The target is the internal head protein of Seuratvirus.

Target sequence: MATITKVQQAIIDNIEHLYSIQLSQYVTAAKRNYFNIDVSDMNDNDFNNIQRYCNDHGHRLELNGYKRWALMVK

Starting nanobody sequence: QVQLQESGGGLVQAGGSLRLSCAASGSTFRILQTGWYRQAPGKEREFVAAISNLGYIDYADSVKGRFTISRDNAKNTVYLQMNSLKPEDTAVYYCAVLWSSGKITAYWGQGTQVTVSS

A model of the two together, with the target as the first chain:
């Protein structure tokens, strides 16, 4: 697994704290400007809370072509 | 289950406009997000725009101010209004929905060709 940056780790930590989601277990890959999460087994409430966080903090959630989502740091 | 029907692609001159439609049928109330993606020959598929079940909207930087995503819940249809089209917008455009039945699944349309000539 690629190394999560300090900025990305802070985003993960904030989401986990705010919504009681174990987001780290969904992370499948990381690049300098984004990390991927596999949402296949995520419940709707957790997914919706991640959407809310992204909207509130200017991050983007997009489908990256492998049934996965990329959380883009803006 | 959900089924998708894309329409609205075609050939247009630079500076022109097109409106793409993605009509969904089936269990559409389980849709968490609808998005538009595009793929030009020899390039990777890229994000264009998305609208979520919560009403959140996002755009790729390259299309902001020119493209508008919207949803008509009565028709279960998501639209992509594309204005000020450029040759670099030429691609096959795909709609994709993220749908939940206890597991989250992506459904993709078959794609519609958009060609912008100079």
């Amino acid at each position: 697994m690629a190394t999560i940056t300090k900025v990305q780790q802070a985003i993960i930590d904030n989401i986990e704290h705010l919504y009681s989601i174990q987001l780290s277990q969904y992370v499948t890959a990381a690049k300098r400007n984004y990390f991927n999460i596999d949402v296949s087994d995520m419940n709707d409430n957790d997914f919706n809370n991640i959407q809310r966080y992204c909207n509130d903090h200017g991050h983007r959630l997009e489908l990256n072509g492998y049934k996965r989502w990329a959380l883009m740091v803006k | 289950q959900v089924q998708l029907q894309e329409s609205g692609g075609g050939l247009v001159q630079a500076g022109g406009s097109l409106r793409l439609s993605c009509a969904a049928s089936g269990s559409t109330f389980r849709i968490l997000q609808t998005g538009w993606y595009r793929q030009a020959p020899g390039k990777e598929r890229e994000f264009v725009a998305a609208i979520s079940n919560l009403g959140y909207i996002d755009y790729a930087d390259s299309v902001k101010g020119r493209f508008t995503i919207s949803r008509d819940n009565a028709k279960n249809t998501v639209y992509l209004q594309m204005n000020s089209l450029k040759p670099e917008d030429t691609a096959v455009y795909y709609c994709a929905v993220l749908w939940s039945s206890g597991k989250i699944t992506a459904y993709w349309g078959q794609g519609t060709q958009v060609t912008v000539s100079s």

All structures and binding outcomes here are computed predictions, and none has been measured.

## Mutant 1

In the binder, Ala96 grazes target Leu63, Leu98 rests against target Phe47 and Trp69, and Ser100 hydrogen-bonds to target Asp44. What do A96V, L98Y and S100K do?

The mutant is predicted to bind much worse than the starting design, which remains the running best. It cannot be placed reliably, so contacts offer no explanation.

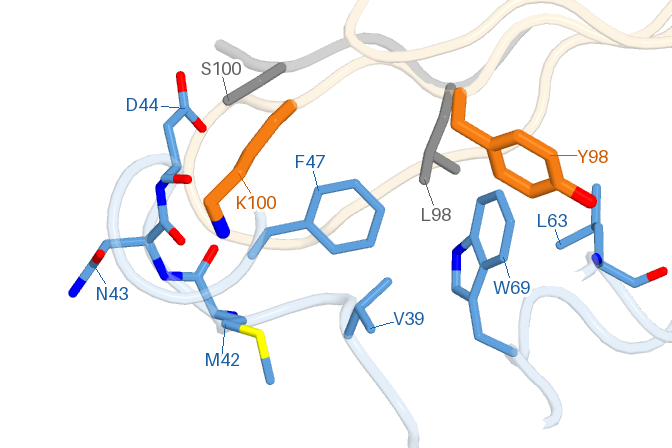
L98Y and S100K overlaid on the earlier pose near target Asp44, Phe47 and Trp69, with old side chains gray, new ones orange and target residues blue. These views use one predicted model apiece and draw its polar contacts as dashes; the text counts only contacts that most of the models share.

## Mutant 2

Binder Leu54 touches target Asn48, Asp58 touches target Arg60, and Lys103 forms a salt bridge with target Asp41. How do L54I, D58N and K103R fare?

Predicted binding is worse. Asn58 and Arg103 preserve their contacts, but Ile54 only skims the target, and binder Ser52 and Asn53 lose hydrogen bonds to target Gln51. Isoleucine's branching near the backbone may disturb this loop, CDR2.

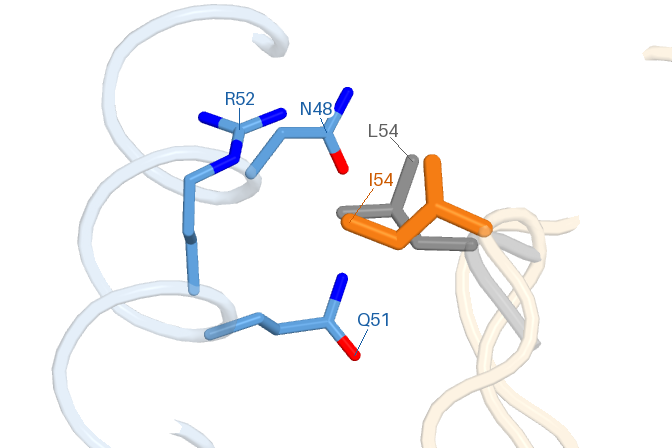
L54I beside target Asn48, Gln51 and Arg52.

## Mutant 3

What follows from L54F, A96Y and S100G, where the original residues touch target Asn48, brush Leu63 and hydrogen-bond to Asp44, respectively?

This combination is predicted to bind far worse. No dependable complex emerges, leaving the cause open.

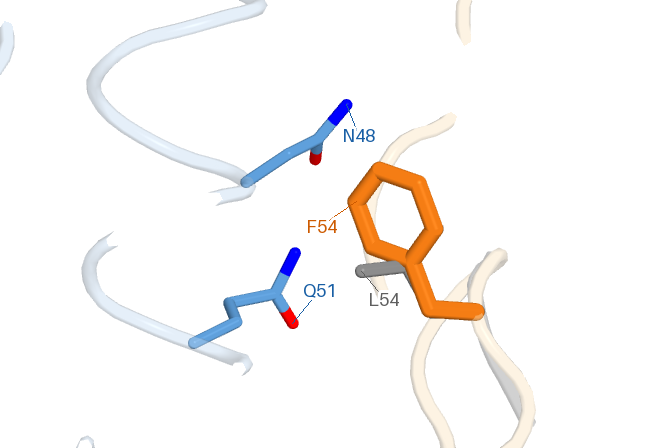
L54F overlaid on the earlier pose near target Asn48 and Gln51.

## Mutant 4

Binder Tyr56 lies across the target helix at Gln51, Arg52 and Asn55, Ile57 lacks a steady partner, and Asp58 meets target Arg60. What about Y56D, I57T and D58F?

Much worse binding is predicted. The new residues gather around target Asn55, Thr57 only loosely, and binder Ser52 loses its hydrogen bond. Aspartate probably cannot cover the helix as tyrosine's ring does.

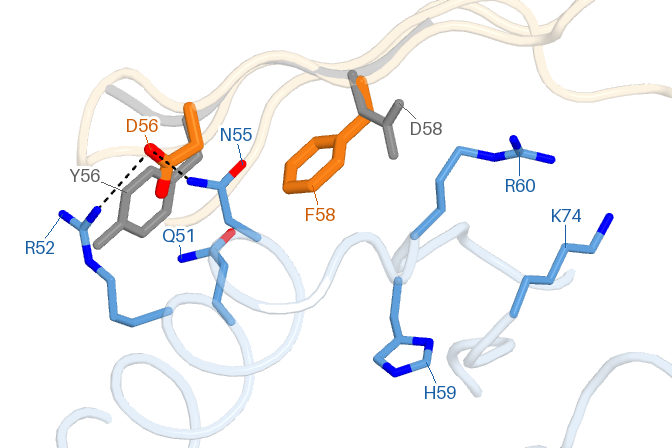
Y56D and D58F near target Gln51, Asn55 and Arg60.

## Mutant 5

Binder Gln33 touches target Trp69, Ser100 hydrogen-bonds to target Asp44, and Thr105 has no lasting contact. What do Q33I, S100R and T105R do?

The mutant is predicted to bind much better and becomes the running best, carrying all three edits forward. Ile33 meets target Phe47, while Arg100 forms a salt bridge with target Asp44 and hydrogen-bonds to the Met42 backbone. Binder Arg30 and Asp58 gain salt bridges to target Asp44 and Arg60, respectively. Charge pairing and nonpolar packing plausibly outweigh placing Arg105 near the target's like-charged Arg68, though no edit is isolated.

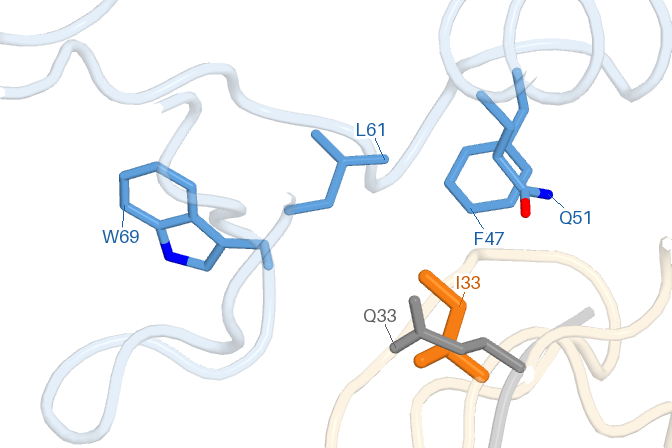
Q33I near target Phe47 and Trp69.

## Mutant 6

Binder Arg30 and Arg100 now pair with target Asp44, and Asp58 with target Arg60. How do R30N, D58F and R100S compare?

They are predicted to make binding far worse. All these salt bridges vanish, although Phe58 still touches Arg60 and Ser100 hydrogen-bonds to Asp44. Binder Ile104 also loses its backbone bond to target Ser40. A new bridge from binder Asp61 to Arg60 apparently cannot compensate.

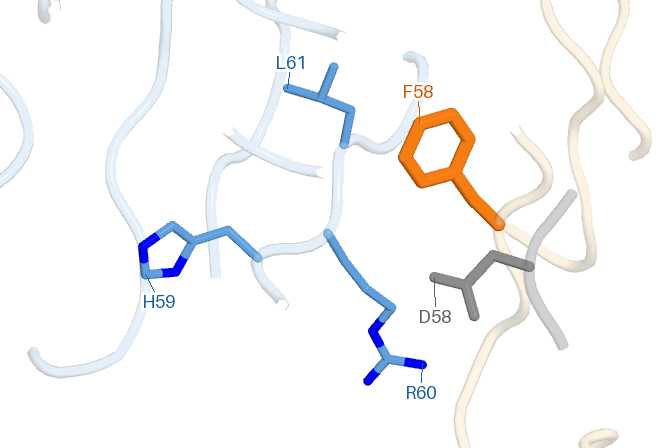
D58F beside target His59, Arg60 and Leu61.

## Mutant 7

What if those same partners of target Asp44 and Arg60 instead receive R30N, D58Y and R100S?

Against the running best, predicted binding is again much worse. The binder shifts: Asn30 disengages, Tyr58 grazes target Gln51, and Ser100 hydrogen-bonds to Asp44. Backbone hydrogen bonds from the binder to target Arg60 and Arg68 disappear. Lost charge pairing is a likely shared cause.

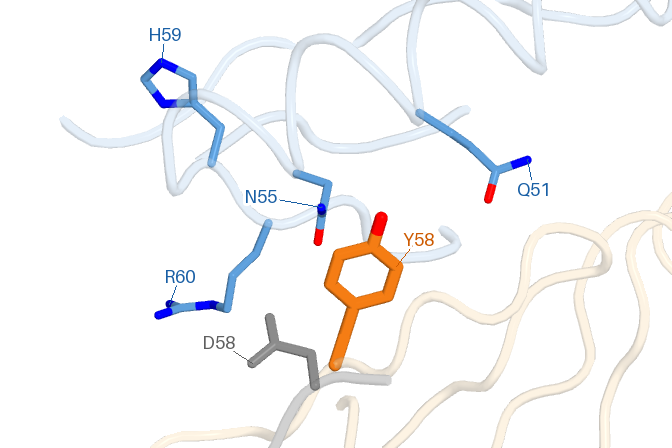
D58Y near target Gln51 and Arg60.

## Mutant 8

Binder Leu32 touches target Phe47, and Leu54 lies along the target helix. Ile104 contacts target Val39 and Phe47 and bonds to the Ser40 backbone. What comes of L32K, L54S and I104N?

The design is predicted to bind far worse. Its placement is uncertain, but polar replacements plausibly spoil nonpolar packing.

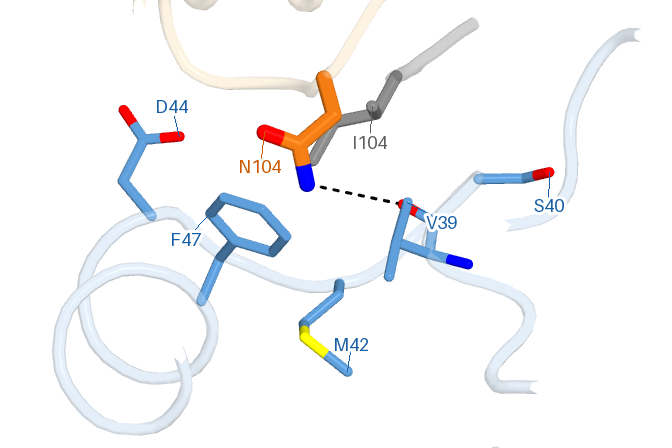
I104N near target Val39, Ser40 and Phe47.

## Mutant 9

Binder Asn53 hydrogen-bonds to target Gln51, Asp58 pairs with target Arg60, and Arg105 sits near target Arg68. How do N53G, D58R and R105K fare?

Modelled binding is much worse. Gly53 and Lys105 hold no steady contacts, and Arg58 merely brushes target Gly58, His59 and Arg60. Facing Arg60 with another positive charge probably hurts.

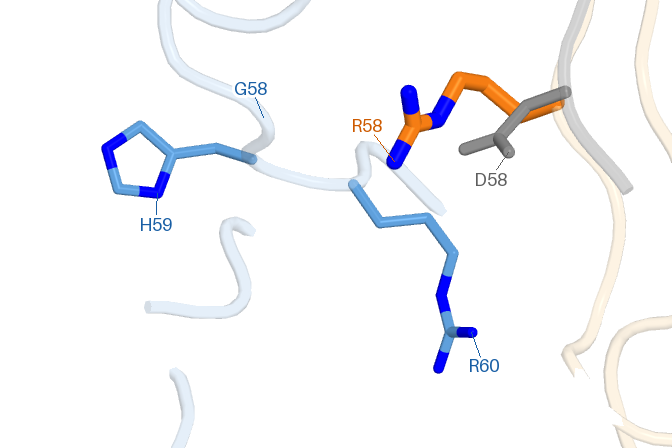
D58R beside target Gly58, His59 and Arg60.

## Mutant 10

Binder Arg100 engages target Met42 and Asp44, Lys103 pairs with target Asp41, and Arg105 neighbours target Arg68. What do R100S, K103G and R105T bring?

The prediction is far worse binding. Ser100 hydrogen-bonds to Asp44, while Gly103 and Thr105 scarcely reach the target. The salt bridges to both aspartates disappear, suggesting that this acidic patch favors long, positive side chains.

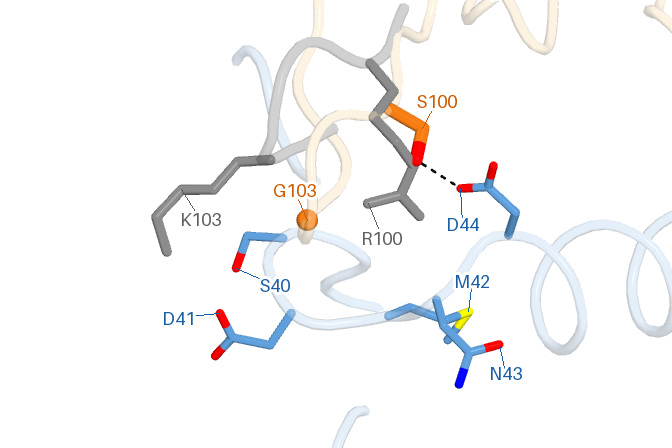
R100S and K103G near target Asp41, Met42 and Asp44.

## Mutant 11

Binder Tyr56 covers the target helix, while Asp58 and Lys103 pair with target Arg60 and Asp41. What happens with Y56L, D58L and K103E?

This mutant is predicted to bind much worse. Its contacts cannot be trusted, though Glu103 might repel Asp41, and leucine cannot balance Arg60's charge.

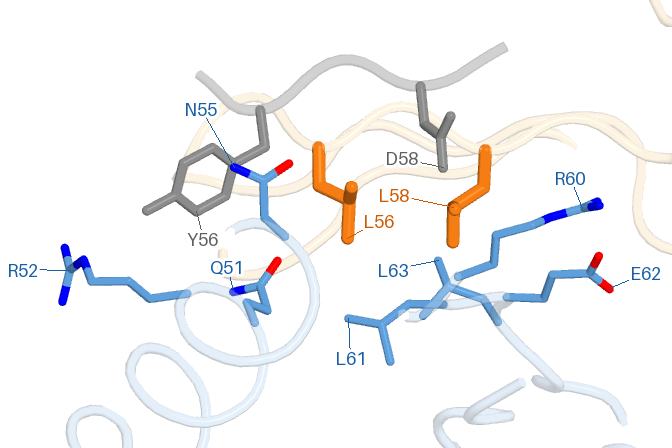
Y56L and D58L near target Gln51, Asn55 and Arg60.

## Mutant 12

Binder Arg30 and Lys103 pair with target Asp44 and Asp41, and Ala106 lies against target Arg68, their backbones hydrogen-bonded. What about R30N, K103G and A106G?

Binding is expected to be far worse. No reliable arrangement is found; the edits remove positive charge, and the glycines may loosen the CDR3 loop.

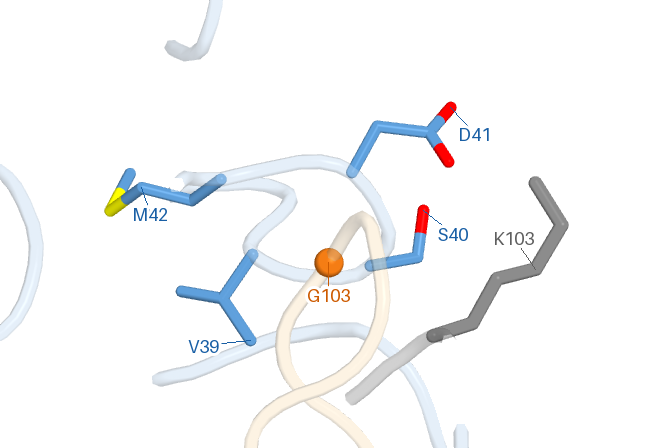
K103G overlaid on the earlier pose near target Ser40 and Asp41.

## Mutant 13

Binder Ser52 and Asn53 hydrogen-bond to target Gln51, while Ile104 contacts target Val39, Ser40 and Phe47. How do S52G, N53D and I104L compare?

Predicted binding is much worse. Leu104 keeps isoleucine's contacts, but Gly52 and Asp53 only graze Gln51. The lost hydrogen bonds are the likelier cause, although other contacts also rearrange.

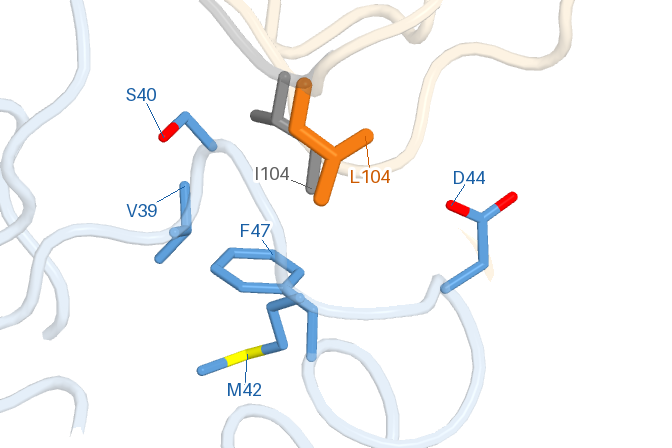
I104L near target Val39, Ser40 and Phe47.

## Mutant 14

Binder Asn53 bonds to target Gln51, Leu98 nestles among target Val39, Phe47, Leu63 and Leu71, and Arg100 engages target Met42 and Asp44. What follows N53Y, L98W and R100M?

The mutant is predicted to bind far worse. It has no credible placement; tryptophan may crowd the hydrophobic patch, and methionine cannot form a salt bridge.

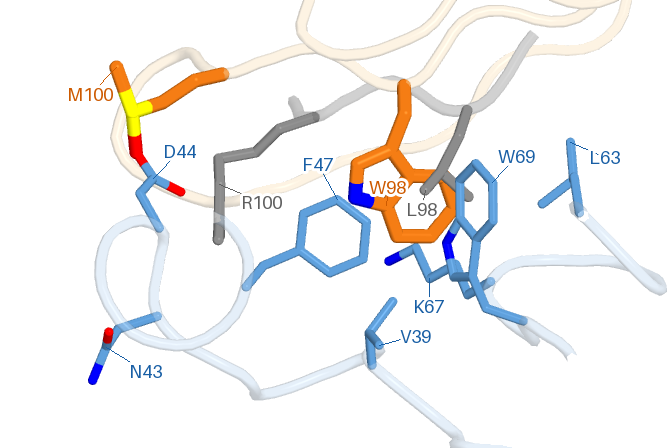
L98W and R100M near target Asp44, Phe47 and Leu63.

## Mutant 15

Binder Tyr56 rests on the target helix, while Leu98 and Ile104 share target Val39 and Phe47. What do Y56K, L98V and I104T do?

Much worse binding is predicted. The geometry is unresolved, so reduced nonpolar coverage is only a possible explanation.

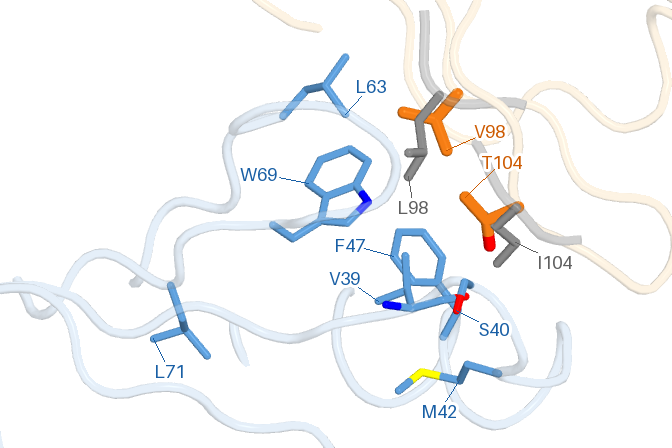
L98V and I104T near target Val39, Phe47 and Leu71.

## Mutant 16

Binder Asp58 pairs with target Arg60, Ser101 has no regular partner, and Arg105 lies near target Arg68. How do D58Y, S101G and R105T fare?

The design is predicted to bind much worse. Tyr58 touches Arg60 without charge pairing, Gly101 stays unengaged, and Thr105 skims target Lys67. Binder Arg30 also loses its salt bridge. Removing Asp58's charge probably contributes.

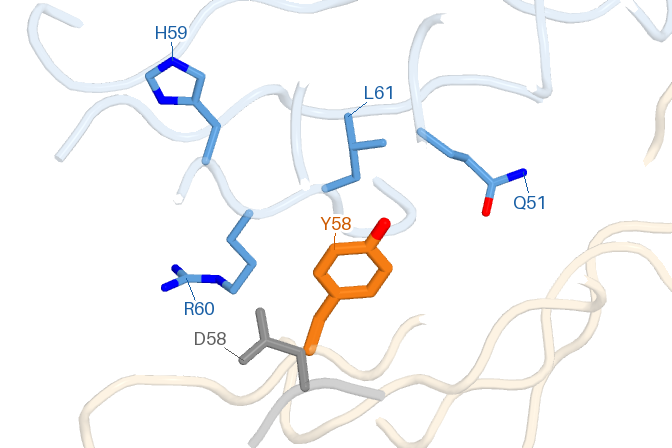
D58Y beside target His59, Arg60 and Leu61.

## Mutant 17

Binder Arg30 pairs with target Asp44, Gly102 makes no lasting contact, and Ala106 touches target Arg68 and bonds to its backbone. What comes of R30N, G102Q and A106I?

This mutant is predicted to bind better, and all three edits enter the running best. Ile106 keeps the Arg68 contacts and also reaches target Leu63 and Asn64. Binder Arg105 gains a hydrogen bond to target Ser40, while Ile104 leaves target Phe47. Since Asn30 and Gln102 lack steady partners, isoleucine's larger nonpolar surface may explain the gain, but it is not tested alone.

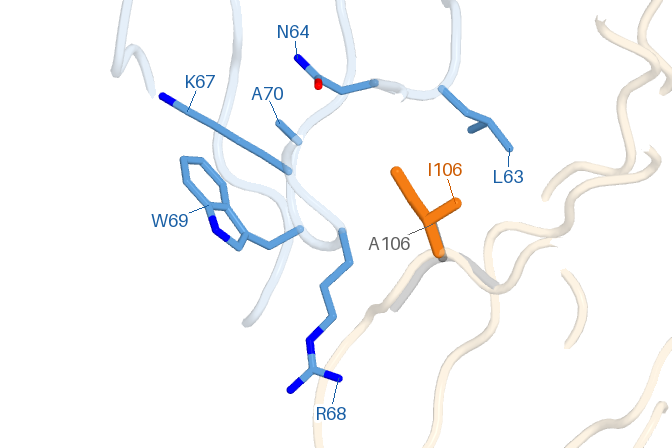
A106I near target Leu63, Asn64 and Arg68.

## Mutant 18

Binder Leu54 touches target Asn48 and Gln51; Leu98 meets target Phe47, Leu63 and Leu71; and Arg105 contacts target Ser40 and Arg68. What about L54I, L98I and R105Y?

Modelled binding is far worse. Without a trustworthy complex the cause is unclear, though leucine's shape may matter as well as its hydrophobicity.

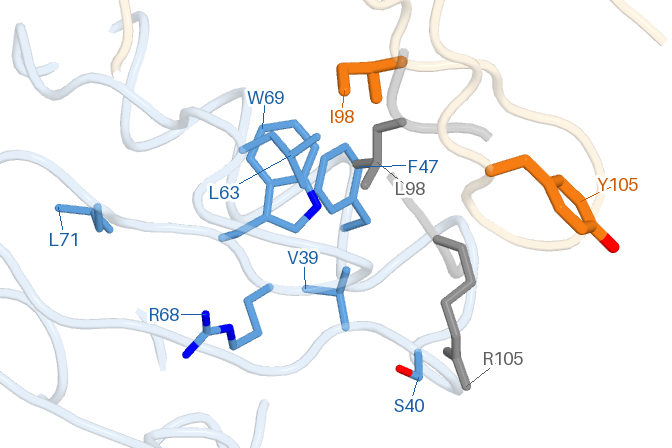
L98I and R105Y near target Ser40, Phe47 and Arg68.

## Mutant 19

Binder Asp58 and Lys103 pair with target Arg60 and Asp41, and Ile106 covers target Leu63, Asn64 and Arg68. What do D58F, K103G and I106A bring?

The mutant is predicted to bind much worse. Phe58 rests against target Arg60 and Leu61, Gly103 brushes target Ser40, and Ala106 has no steady contact. Lost salt bridges and lost packing probably both contribute.

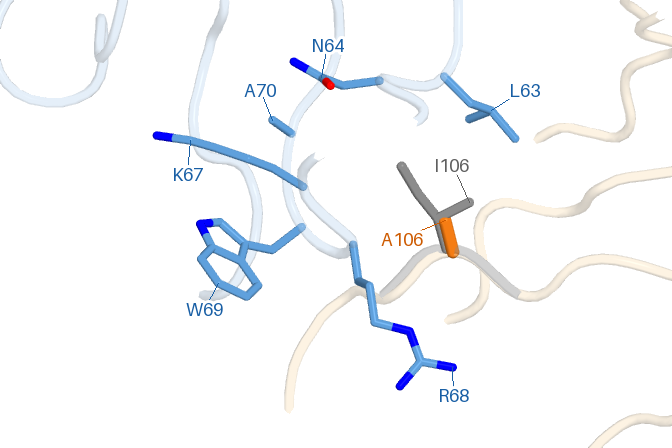
I106A near target Leu63, Asn64 and Arg68.

## What the target favors

The overall best is mutant 17, predicted to bind much better than the start. It carries R30N, Q33I, S100R, G102Q, T105R and A106I.

Final sequence: QVQLQESGGGLVQAGGSLRLSCAASGSTFNILITGWYRQAPGKEREFVAAISNLGYIDYADSVKGRFTISRDNAKNTVYLQMNSLKPEDTAVYYCAVLWRSQKIRIYWGQGTQVTVSS

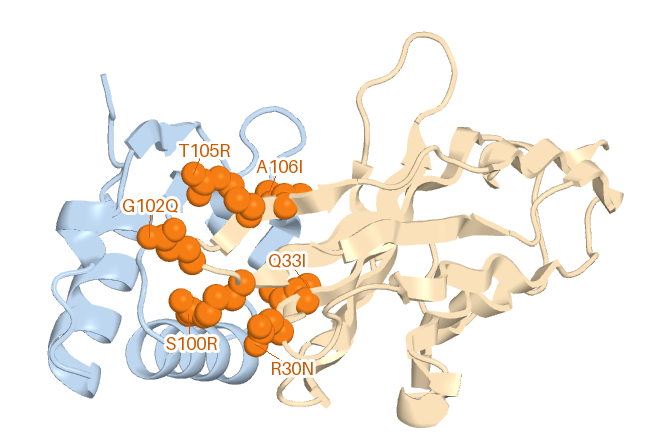
The final complex, with the target pale blue, the binder pale orange and side chains that differ from the start as orange spheres.

Because edits come in groups, preferences at single positions are inferences. The predictions favor matched charges: binder Arg100 against target Asp44, a positive residue at 103 against target Asp41, and Asp58 against target Arg60. Binder Arg30's salt bridge appears expendable.

They also favor aliphatic side chains, with binder Leu32, Ile33 and Leu98 around target Phe47, Ile104 at target Val39, and Ile106 joining framework Tyr37 at target Leu63. Along the target helix, binder Leu54 and Tyr56 supply packing, while Ser52 and Asn53 hydrogen-bond to target Gln51.

The predictions disfavor combinations that put aromatic or positive residues at binder position 58, strip the charge from 100 or 103, reshape Leu54 or Leu98, make the packing residues more polar, or give up the hydrogen bonds to target Gln51.